# Mutating a nanobody against a KTSC domain protein

The surface covered by this nanobody lay mainly along a loop and the adjoining strand of a KTSC domain-containing protein from Haladaptatus pallidirubidus. It offered aromatic rings and a proline for packing, exposed backbone for hydrogen bonding, and charged side chains nearby.

Target sequence: MPNQQPISALESTPDEIRVNLGEWVRVQSSNIHRVSYSKFDQVLAIEFHGGREYWYRGVPESIWEGLLAASSKGGYHHQNIKWDFPYVQVRGP

Starting nanobody: QVQLVESGGALVQPGGSLRLSCAASGFISRGALMRWYRQAPGKEREWVAGMNADDGETSYEDSVKGRFTISRDDARNTVYLQMNSLKPEDTAVYYCNVYDWGQYWGQGTQVTVSS

Modelled complex:
């Protein structure tokens, strides 16, 4: 049977759950500290300066690649991510 | 499965106001996007406004900013679009959209702004 765990359960990271997010990439941005992506789960994670972390779901790999390539990470996020994909805050104040 | 039913579309004069309603049935998860789109004759459907179900943040397309307000009534599971200072270019079929694990669309409601 395919694994049907919710995104929040995957964040718990027990030993038998493989890392679903790829390596975190630090970026140069006034707002965004680092980003990660799971191609398999199509989840984009964004951690902002100050420690708030959001997960965006249903995110195609092309959006992840565009974020990495964008000259303004915050601008790209607002224009192409925040209002195009469902999201939850998973950490932070 | 979410079902969406819009209402409130009407013929109004320029400068007038309308409130559109989108009654949702079924479960809408914590991070879903609740959105309004519109489509004028001969044009592509365009995004108008959005709200995230988790934090309640909102955003608007530039041409409606300051005139339109998206809101919701959690108890009634209903999303609203308050449209003020209506202009002829706002004439369109307005669609409610919920993007959760899937996308769900309403049938649309016609708004016509004309003298």
């Amino acid at each position: 049977m395919p694994n049907q765990q919710p995104i929040s359960a995957l964040e718990s990271t027990p030993d038998e759950i493989r890392v679903n997010l790829g390596e975190w990439v630090r970026v140069q941005s006034s707002n965004i500290h680092r980003v990660s992506y799971s191609k398999f789960d199509q989840v984009l994670a964004i951690e902002f300066h100050g420690g708030r972390e959001y997960w965006y779901r249903g995110v195609p790999e092309s959006i992840w690649e565009g974020l990495l390539a964008a000259s303004s990470k915050g601008g790209y996020h607002h224009q192409n991510i925040k209002w195009d994909f469902p999201y939850v805050q998973v950490r932070g104040p | 499965q979410v079902q969406l039913v819009e209402s409130g579309g009407a013929l109004v004069q320029p400068g007038g106001s309308l409130r559109l309603s989108c009654a949702a049935s079924g479960f809408i998860s914590r991070g879903a996007l609740m959105r309004w789109y519109r489509q004028a004759p001969g044009k592509e459907r365009e995004w108008v406004a959005g709200m995230n179900a988790d934090d309640g943040e909102t955003s608007y397309e530039d041409s409606v900013k300051g005139r339109f307000t998206i809101s919701r009534d959690d108890a009634r599971n209903t999303v609203y679009l308050q449209m003020n200072s209506l202009k002829p270019e706002d004439t369109a079929v307005y669609y409610c959209n919920v993007y959760d694990w899937g996308q769900y669309w309403g049938q649309g409601t016609q708004v016509t702004v004309s003298s």

Every structure and binding outcome described here was computed, not measured. Residues are numbered sequentially along each chain, without an antibody numbering scheme. All mutations were in the nanobody, and each mutant was compared with its parent, the best design up to that point.

## Ser59Ala + Tyr99Trp + Asp100Gly

Ser59 lay against target Trp83, and Tyr99 against target Asp84, Phe85 and Pro86. Asp100, in CDR3, held target Arg57 through a salt bridge and a backbone hydrogen bond. Binding of this mutant was expected to be on par with that of the parent, which was retained.

Ala59 and Trp99 preserved the packing, and Trp99 also reached target Gly58. Gly100 only grazed Arg57, and binder Trp101 lost contact with it. Gains and losses may have cancelled.

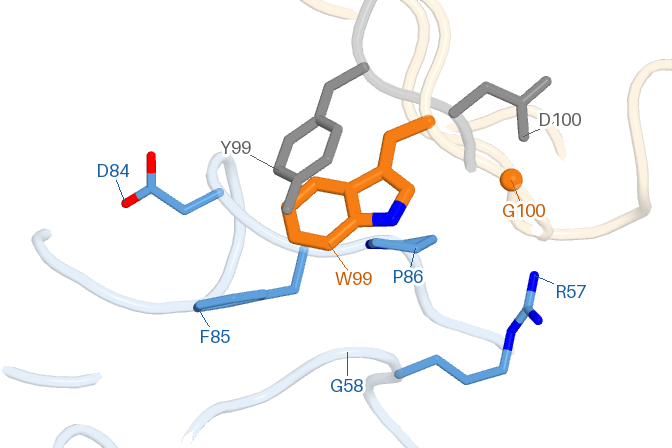
Tyr99Trp and Asp100Gly near target Arg57, Gly58 and Asp84 to Pro86, with old side chains gray, new ones orange and target residues blue. Throughout, dashed lines are the polar contacts of just the one model drawn; the text follows the consensus of the predictions, so the two can differ.

## Asp100Asn

The aspartate paired with target Arg57 was replaced by its uncharged amide. The predicted effect was favorable for binding, and this mutant became the parent.

Asn100 only brushed target Arg57 and Pro86, but the backbone of binder Arg30 now bonded to Arg57, and binder Trp101 reached target Glu11. The salt bridge was apparently dispensable, perhaps because exposed ion pairs often barely repay the cost of shedding water.

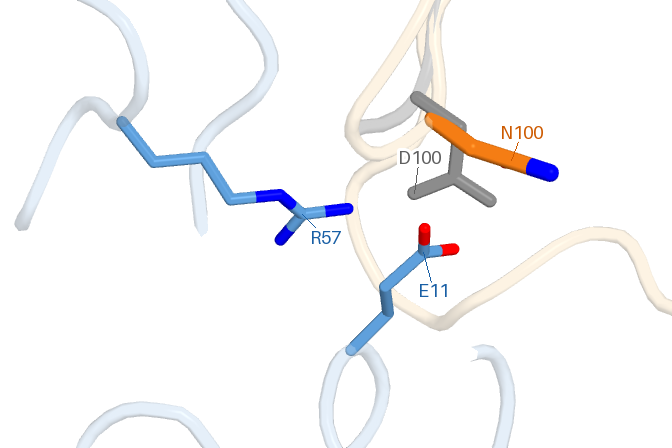
Asp100Asn near target Glu11 and Arg57, with the old binder superimposed on the new pose.

## Arg35Lys + Trp101Tyr

Arg35, in CDR1, bonded to the backbone of target Trp83, while Trp101, in CDR3, rested on target Glu11 and Arg57. Recognition of the target was predicted to improve, and both mutations were carried forward.

Lys35 kept the hydrogen bond, and Tyr101 touched Arg57 but not Glu11. Smaller side chains seemed sufficient, although the contacts did not explain the gain.

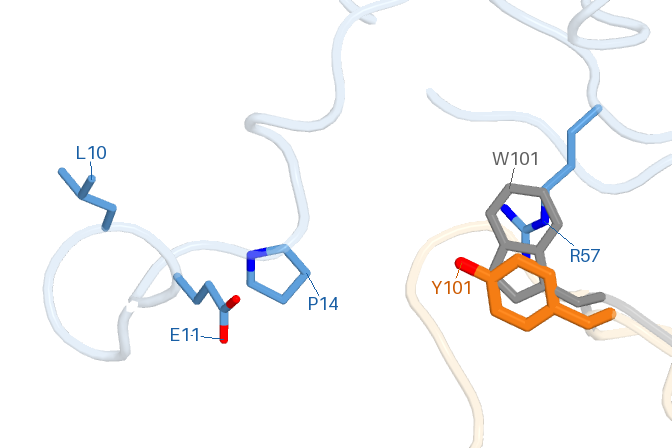
Trp101Tyr with target Leu10, Glu11, Pro14 and Arg57.

## Gly31Thr

Gly31, in CDR1, made a backbone-to-backbone hydrogen bond with target Tyr87. When threonine was evaluated here, the computed verdict was strongly unfavorable, and the parent was kept.

The mutant could not be placed reliably on the target. Glycine permits close approach and unusual backbone angles, either of which a β-branched residue might have hindered.

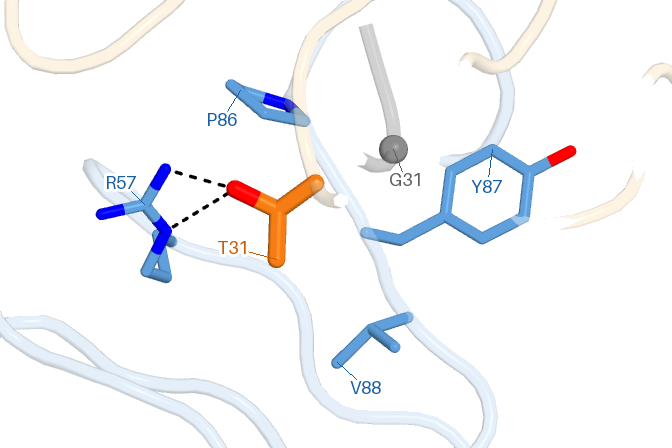
Gly31Thr with target Arg57, Pro86, Tyr87 and Val88.

## Arg30Val + Thr58Trp + Tyr99Leu

Arg30 formed a salt bridge with target Asp15, touched Val88, and bonded to Arg57 and the Gln89 backbone. Thr58 skimmed target Trp83, and Tyr99 covered target Asp84 to Pro86. Once these mutations were introduced, the modelled interaction weakened greatly, so they were dropped.

The nanobody shifted. Val30 gained target Ile7 and Glu11 but lost Asp15 and Gln89, Trp58 remained peripheral, and Leu99 retained only Pro86. Lost polar bonds and reduced aromatic packing could both have contributed.

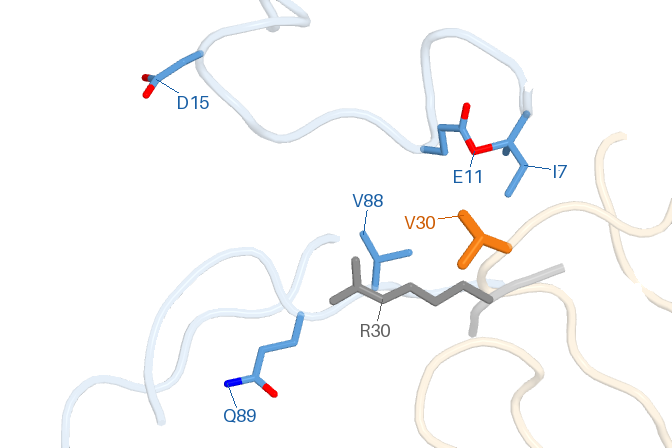
Arg30Val with target Ile7, Glu11, Asp15, Val88 and Gln89.

## Gly31Thr + Met34Ile

Gly31 paired with the backbone of target Tyr87, whereas Met34 had no persistent target contact. With both mutations, affinity was predicted to fall sharply, and the parent stood.

No dependable binding arrangement emerged. Threonine alone had done the same, making it the likelier cause.

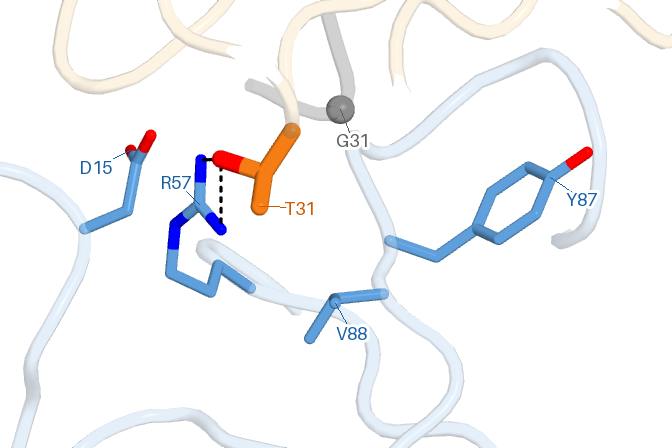
Gly31Thr with target Asp15, Arg57, Tyr87 and Val88.

## Asp54Ile + Tyr101Trp

Asp54, in CDR2, touched target Val88 and bonded to the Gln89 backbone, while Tyr101 lay on target Arg57. Expected binding was far weaker than the parent's, and neither mutation was kept.

The model of the complex was uncertain. Because earlier designs had accommodated Trp101, suspicion fell on Ile54, whose side chain cannot form hydrogen bonds.

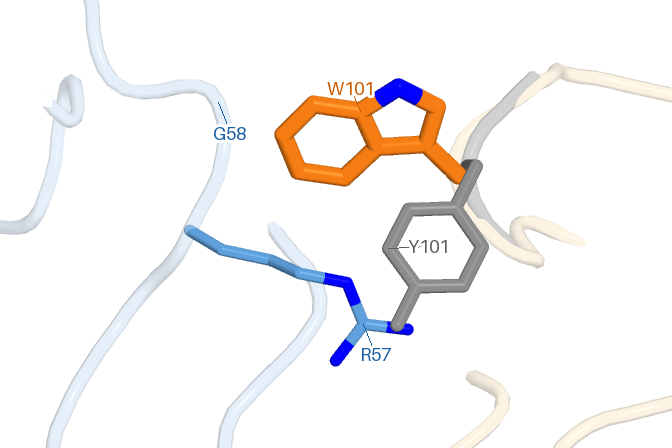
Tyr101Trp near target Arg57 and Gly58, with the mutant superimposed on the parent's pose.

## Ala32Leu + Glu57Asp

Ala32 lightly touched target Arg57 and Pro86. Binder Glu57, in CDR2, formed a salt bridge with target Lys82 and leaned on Trp83. The computed effect was unfavorable for binding, leaving the parent unchanged.

Asp57 preserved those contacts, but the nanobody moved, Leu32 found no lasting partner, and binder Arg30 lost its backbone bond to target Arg57. Either the bulkier leucine or the shorter acid might have forced the shift.

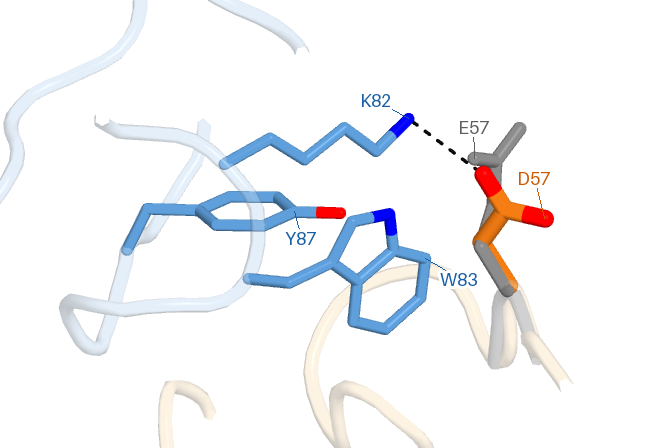
Glu57Asp near target Lys82, Trp83 and Tyr87, with the old binder superimposed on the new pose.

## Ile28Leu + Met34Ile + Asn52His

Ile28 and Met34 made no consistent target contact. Asn52, in CDR2, lay against target Tyr87 and bonded to its backbone. Recognition was predicted to improve greatly, and this mutant became the parent.

His52 bonded to the backbone of target Lys82 and nestled among Trp83, Pro86 and Tyr87. Binder Leu33 gained target Pro86, and binder Asp54 gained Tyr87. Meanwhile, binder Arg30 lost its bonds to target Arg57 and Gln89, and binder Tyr99 left Asp84.

Leu28 and Ile34 stayed off the interface. The compact, polar histidine ring was therefore a plausible source of the gain, although its effect was not isolated.

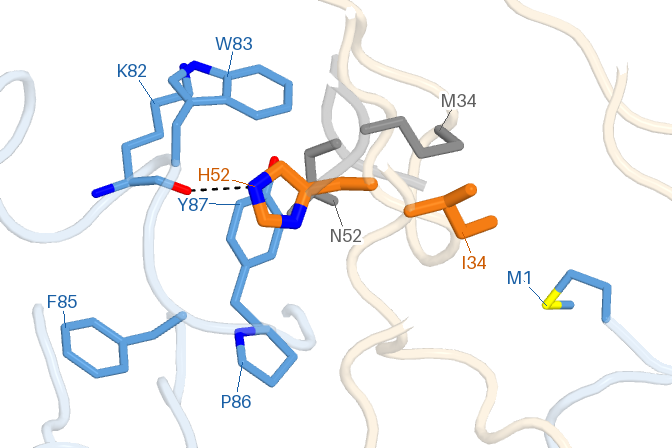
Asn52His and Met34Ile with target Lys82, Trp83, Phe85, Pro86 and Tyr87.

## Gly31Thr

In the new parent, Gly31 still bonded to the backbone of target Tyr87. Threonine was evaluated in this setting, and the prediction was unfavorable, so glycine stayed.

Thr31 bonded to target Arg57 and touched Val88, but the backbone pairing disappeared. The new contacts apparently could not replace it.

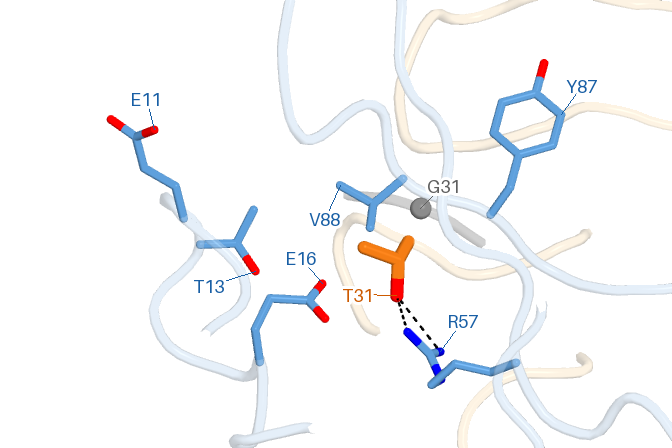
Gly31Thr with target Glu11, Arg57, Tyr87 and Val88.

## Ser29Gly + Leu33Phe + Ser59Leu

Ser29 had no stable target partner in this parent. Leu33, in CDR1, sat against target Trp83 to Pro86, and Ser59 also touched Trp83. With these mutations introduced, the modelled interaction weakened severely, and the parent was retained.

No reliable complex was obtained. Larger side chains at positions 33 and 59 may have crowded the target loop, though added flexibility from Gly29 could also have mattered.

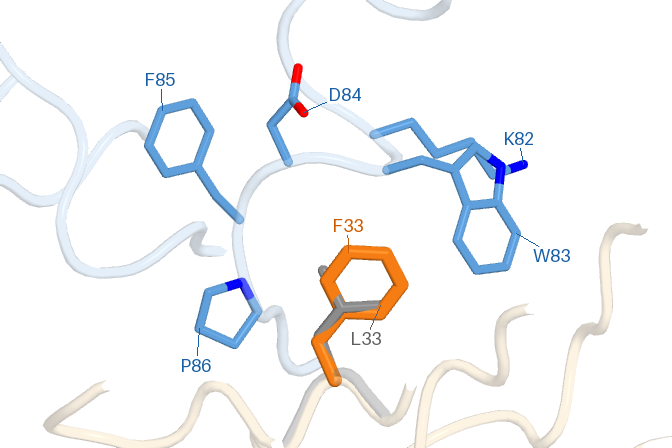
Leu33Phe near target Lys82 to Pro86, with the mutant superimposed on the parent's pose.

## His52Tyr

His52 bonded to the backbone of target Lys82 and contacted Trp83, Pro86 and Tyr87. With tyrosine there, predicted affinity fell steeply, so histidine stayed.

The mutant's placement was uncertain. Since both asparagine and histidine had reached target backbone, tyrosine was probably too long to fit and bond similarly.

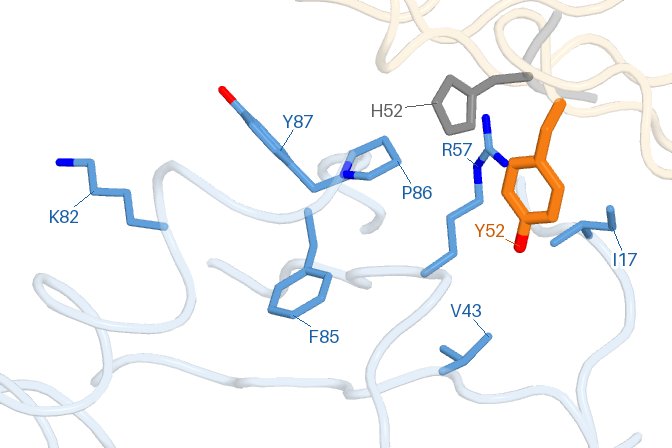
His52Tyr with target Lys82, Phe85, Pro86 and Tyr87.

## Ala53Leu + Asp54Ser + Asp55Asn

Ala53 lacked a regular target contact. Asp54 touched target Tyr87 and Val88 and bonded to the Gln89 backbone, while Asp55 packed against and bonded to Tyr87. Binding was expected to be weaker than the parent's, and the mutant was set aside.

Ser54 and Asn55 preserved the hydrogen bonds, and Leu53 stayed clear of the target. Ser54 lost Val88, although binder Glu57 gained target Trp83 and the binder Asn100 backbone bonded to target Arg57. Reduced packing at position 54, or the loss of negative charge, may have outweighed these gains.

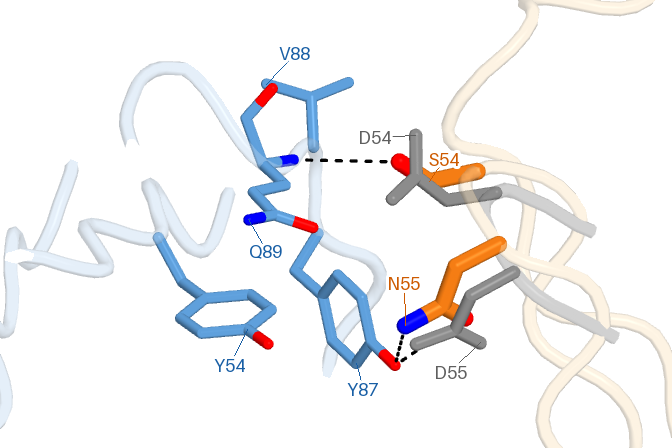
Asp54Ser and Asp55Asn with target Tyr54, Tyr87, Val88 and Gln89.

## Leu28Ile + Gly31Thr

Leu28 made no sustained target contact, and Gly31 paired with the backbone of target Tyr87. The predicted effect was unfavorable for binding, and the parent remained.

The nanobody shifted, and Thr31 again traded the backbone pairing for contacts with target Arg57 and Val88. That trade probably accounted for the loss.

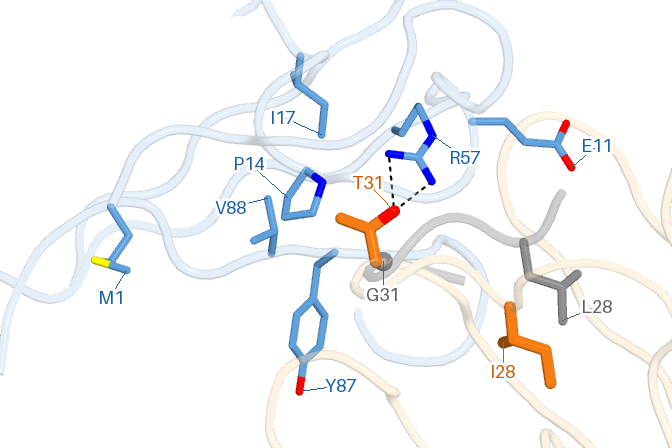
Gly31Thr and Leu28Ile with target Glu11, Pro14, Arg57, Tyr87 and Val88.

## Phe27Leu + Leu33Phe + Asp54Ile

Phe27 touched target Thr13, Leu33 covered target Trp83 to Pro86, and Asp54 engaged target Tyr87 to Gln89. Recognition was predicted to deteriorate greatly, so the mutations were discarded.

The models gave no trustworthy interface. Phe33 and Ile54 had each appeared in another mutant with this outcome, suggesting crowding or a lost hydrogen bond, but neither was tested alone.

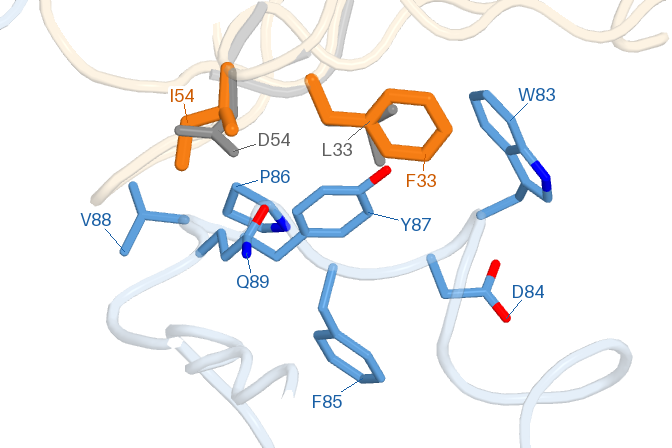
Leu33Phe and Asp54Ile near target Trp83 to Gln89, with the mutant superimposed on the parent's pose.

## Leu33Tyr + Glu57Ser

Leu33 rested on target Trp83 to Pro86, while binder Glu57 formed a salt bridge with target Lys82 and a hydrogen bond with Tyr87. On evaluation, the computed verdict was strongly unfavorable, and the parent was kept.

The mutant could not be positioned with confidence. An oversized ring, removal of the salt bridge, or both may have been responsible.

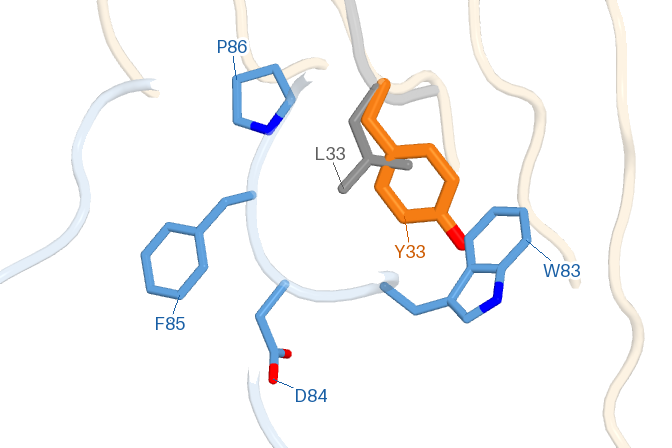
Leu33Tyr near target Trp83 to Pro86, with the mutant superimposed on the parent's pose.

## The design and its interface

The best design carried Ile28Leu + Met34Ile + Arg35Lys + Asn52His + Asp100Asn + Trp101Tyr. It was predicted to bind far better than the starting nanobody, and its interface was modelled with confidence.

Final sequence: QVQLVESGGALVQPGGSLRLSCAASGFLSRGALIKWYRQAPGKEREWVAGMHADDGETSYEDSVKGRFTISRDDARNTVYLQMNSLKPEDTAVYYCNVYNYGQYWGQGTQVTVSS

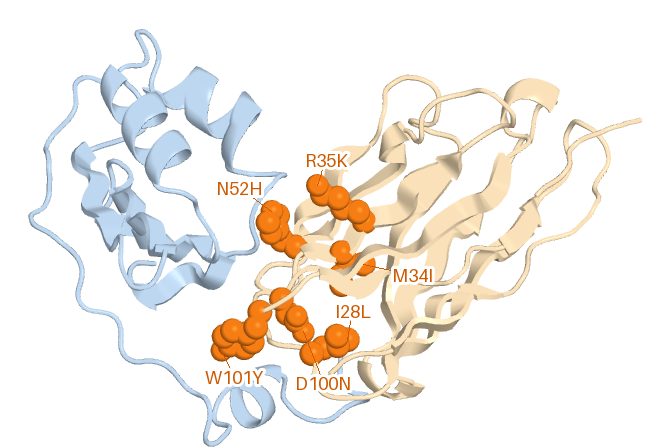
The whole final complex, with the target pale blue, the binder pale orange and side chains that differ from the start as orange spheres.

The predictions favored a binder that closely followed target Lys82 to Gln89, bonding to its backbone while packing against its rings. In CDR1, this meant glycine at 31 for backbone pairing with target Tyr87, a medium-sized aliphatic leucine at 33 against the loop, and a donor such as lysine at 35 for the Trp83 backbone.

In CDR2, they favored histidine at 52 among target Trp83, Pro86 and Tyr87, aspartates at 54 and 55 along the strand, and glutamate at 57 facing target Lys82. In CDR3, aromatic residues at 99 and 101 covered target Phe85, Pro86 and Arg57, and neutral asparagine was preferred to aspartate at 100.

The clearest things to avoid were threonine at binder position 31 and tyrosine at 52, each of which lowered predicted binding on its own. Aromatic rings at 33 and isoleucine at 54 also appeared disfavored, although that evidence came only from combined mutations.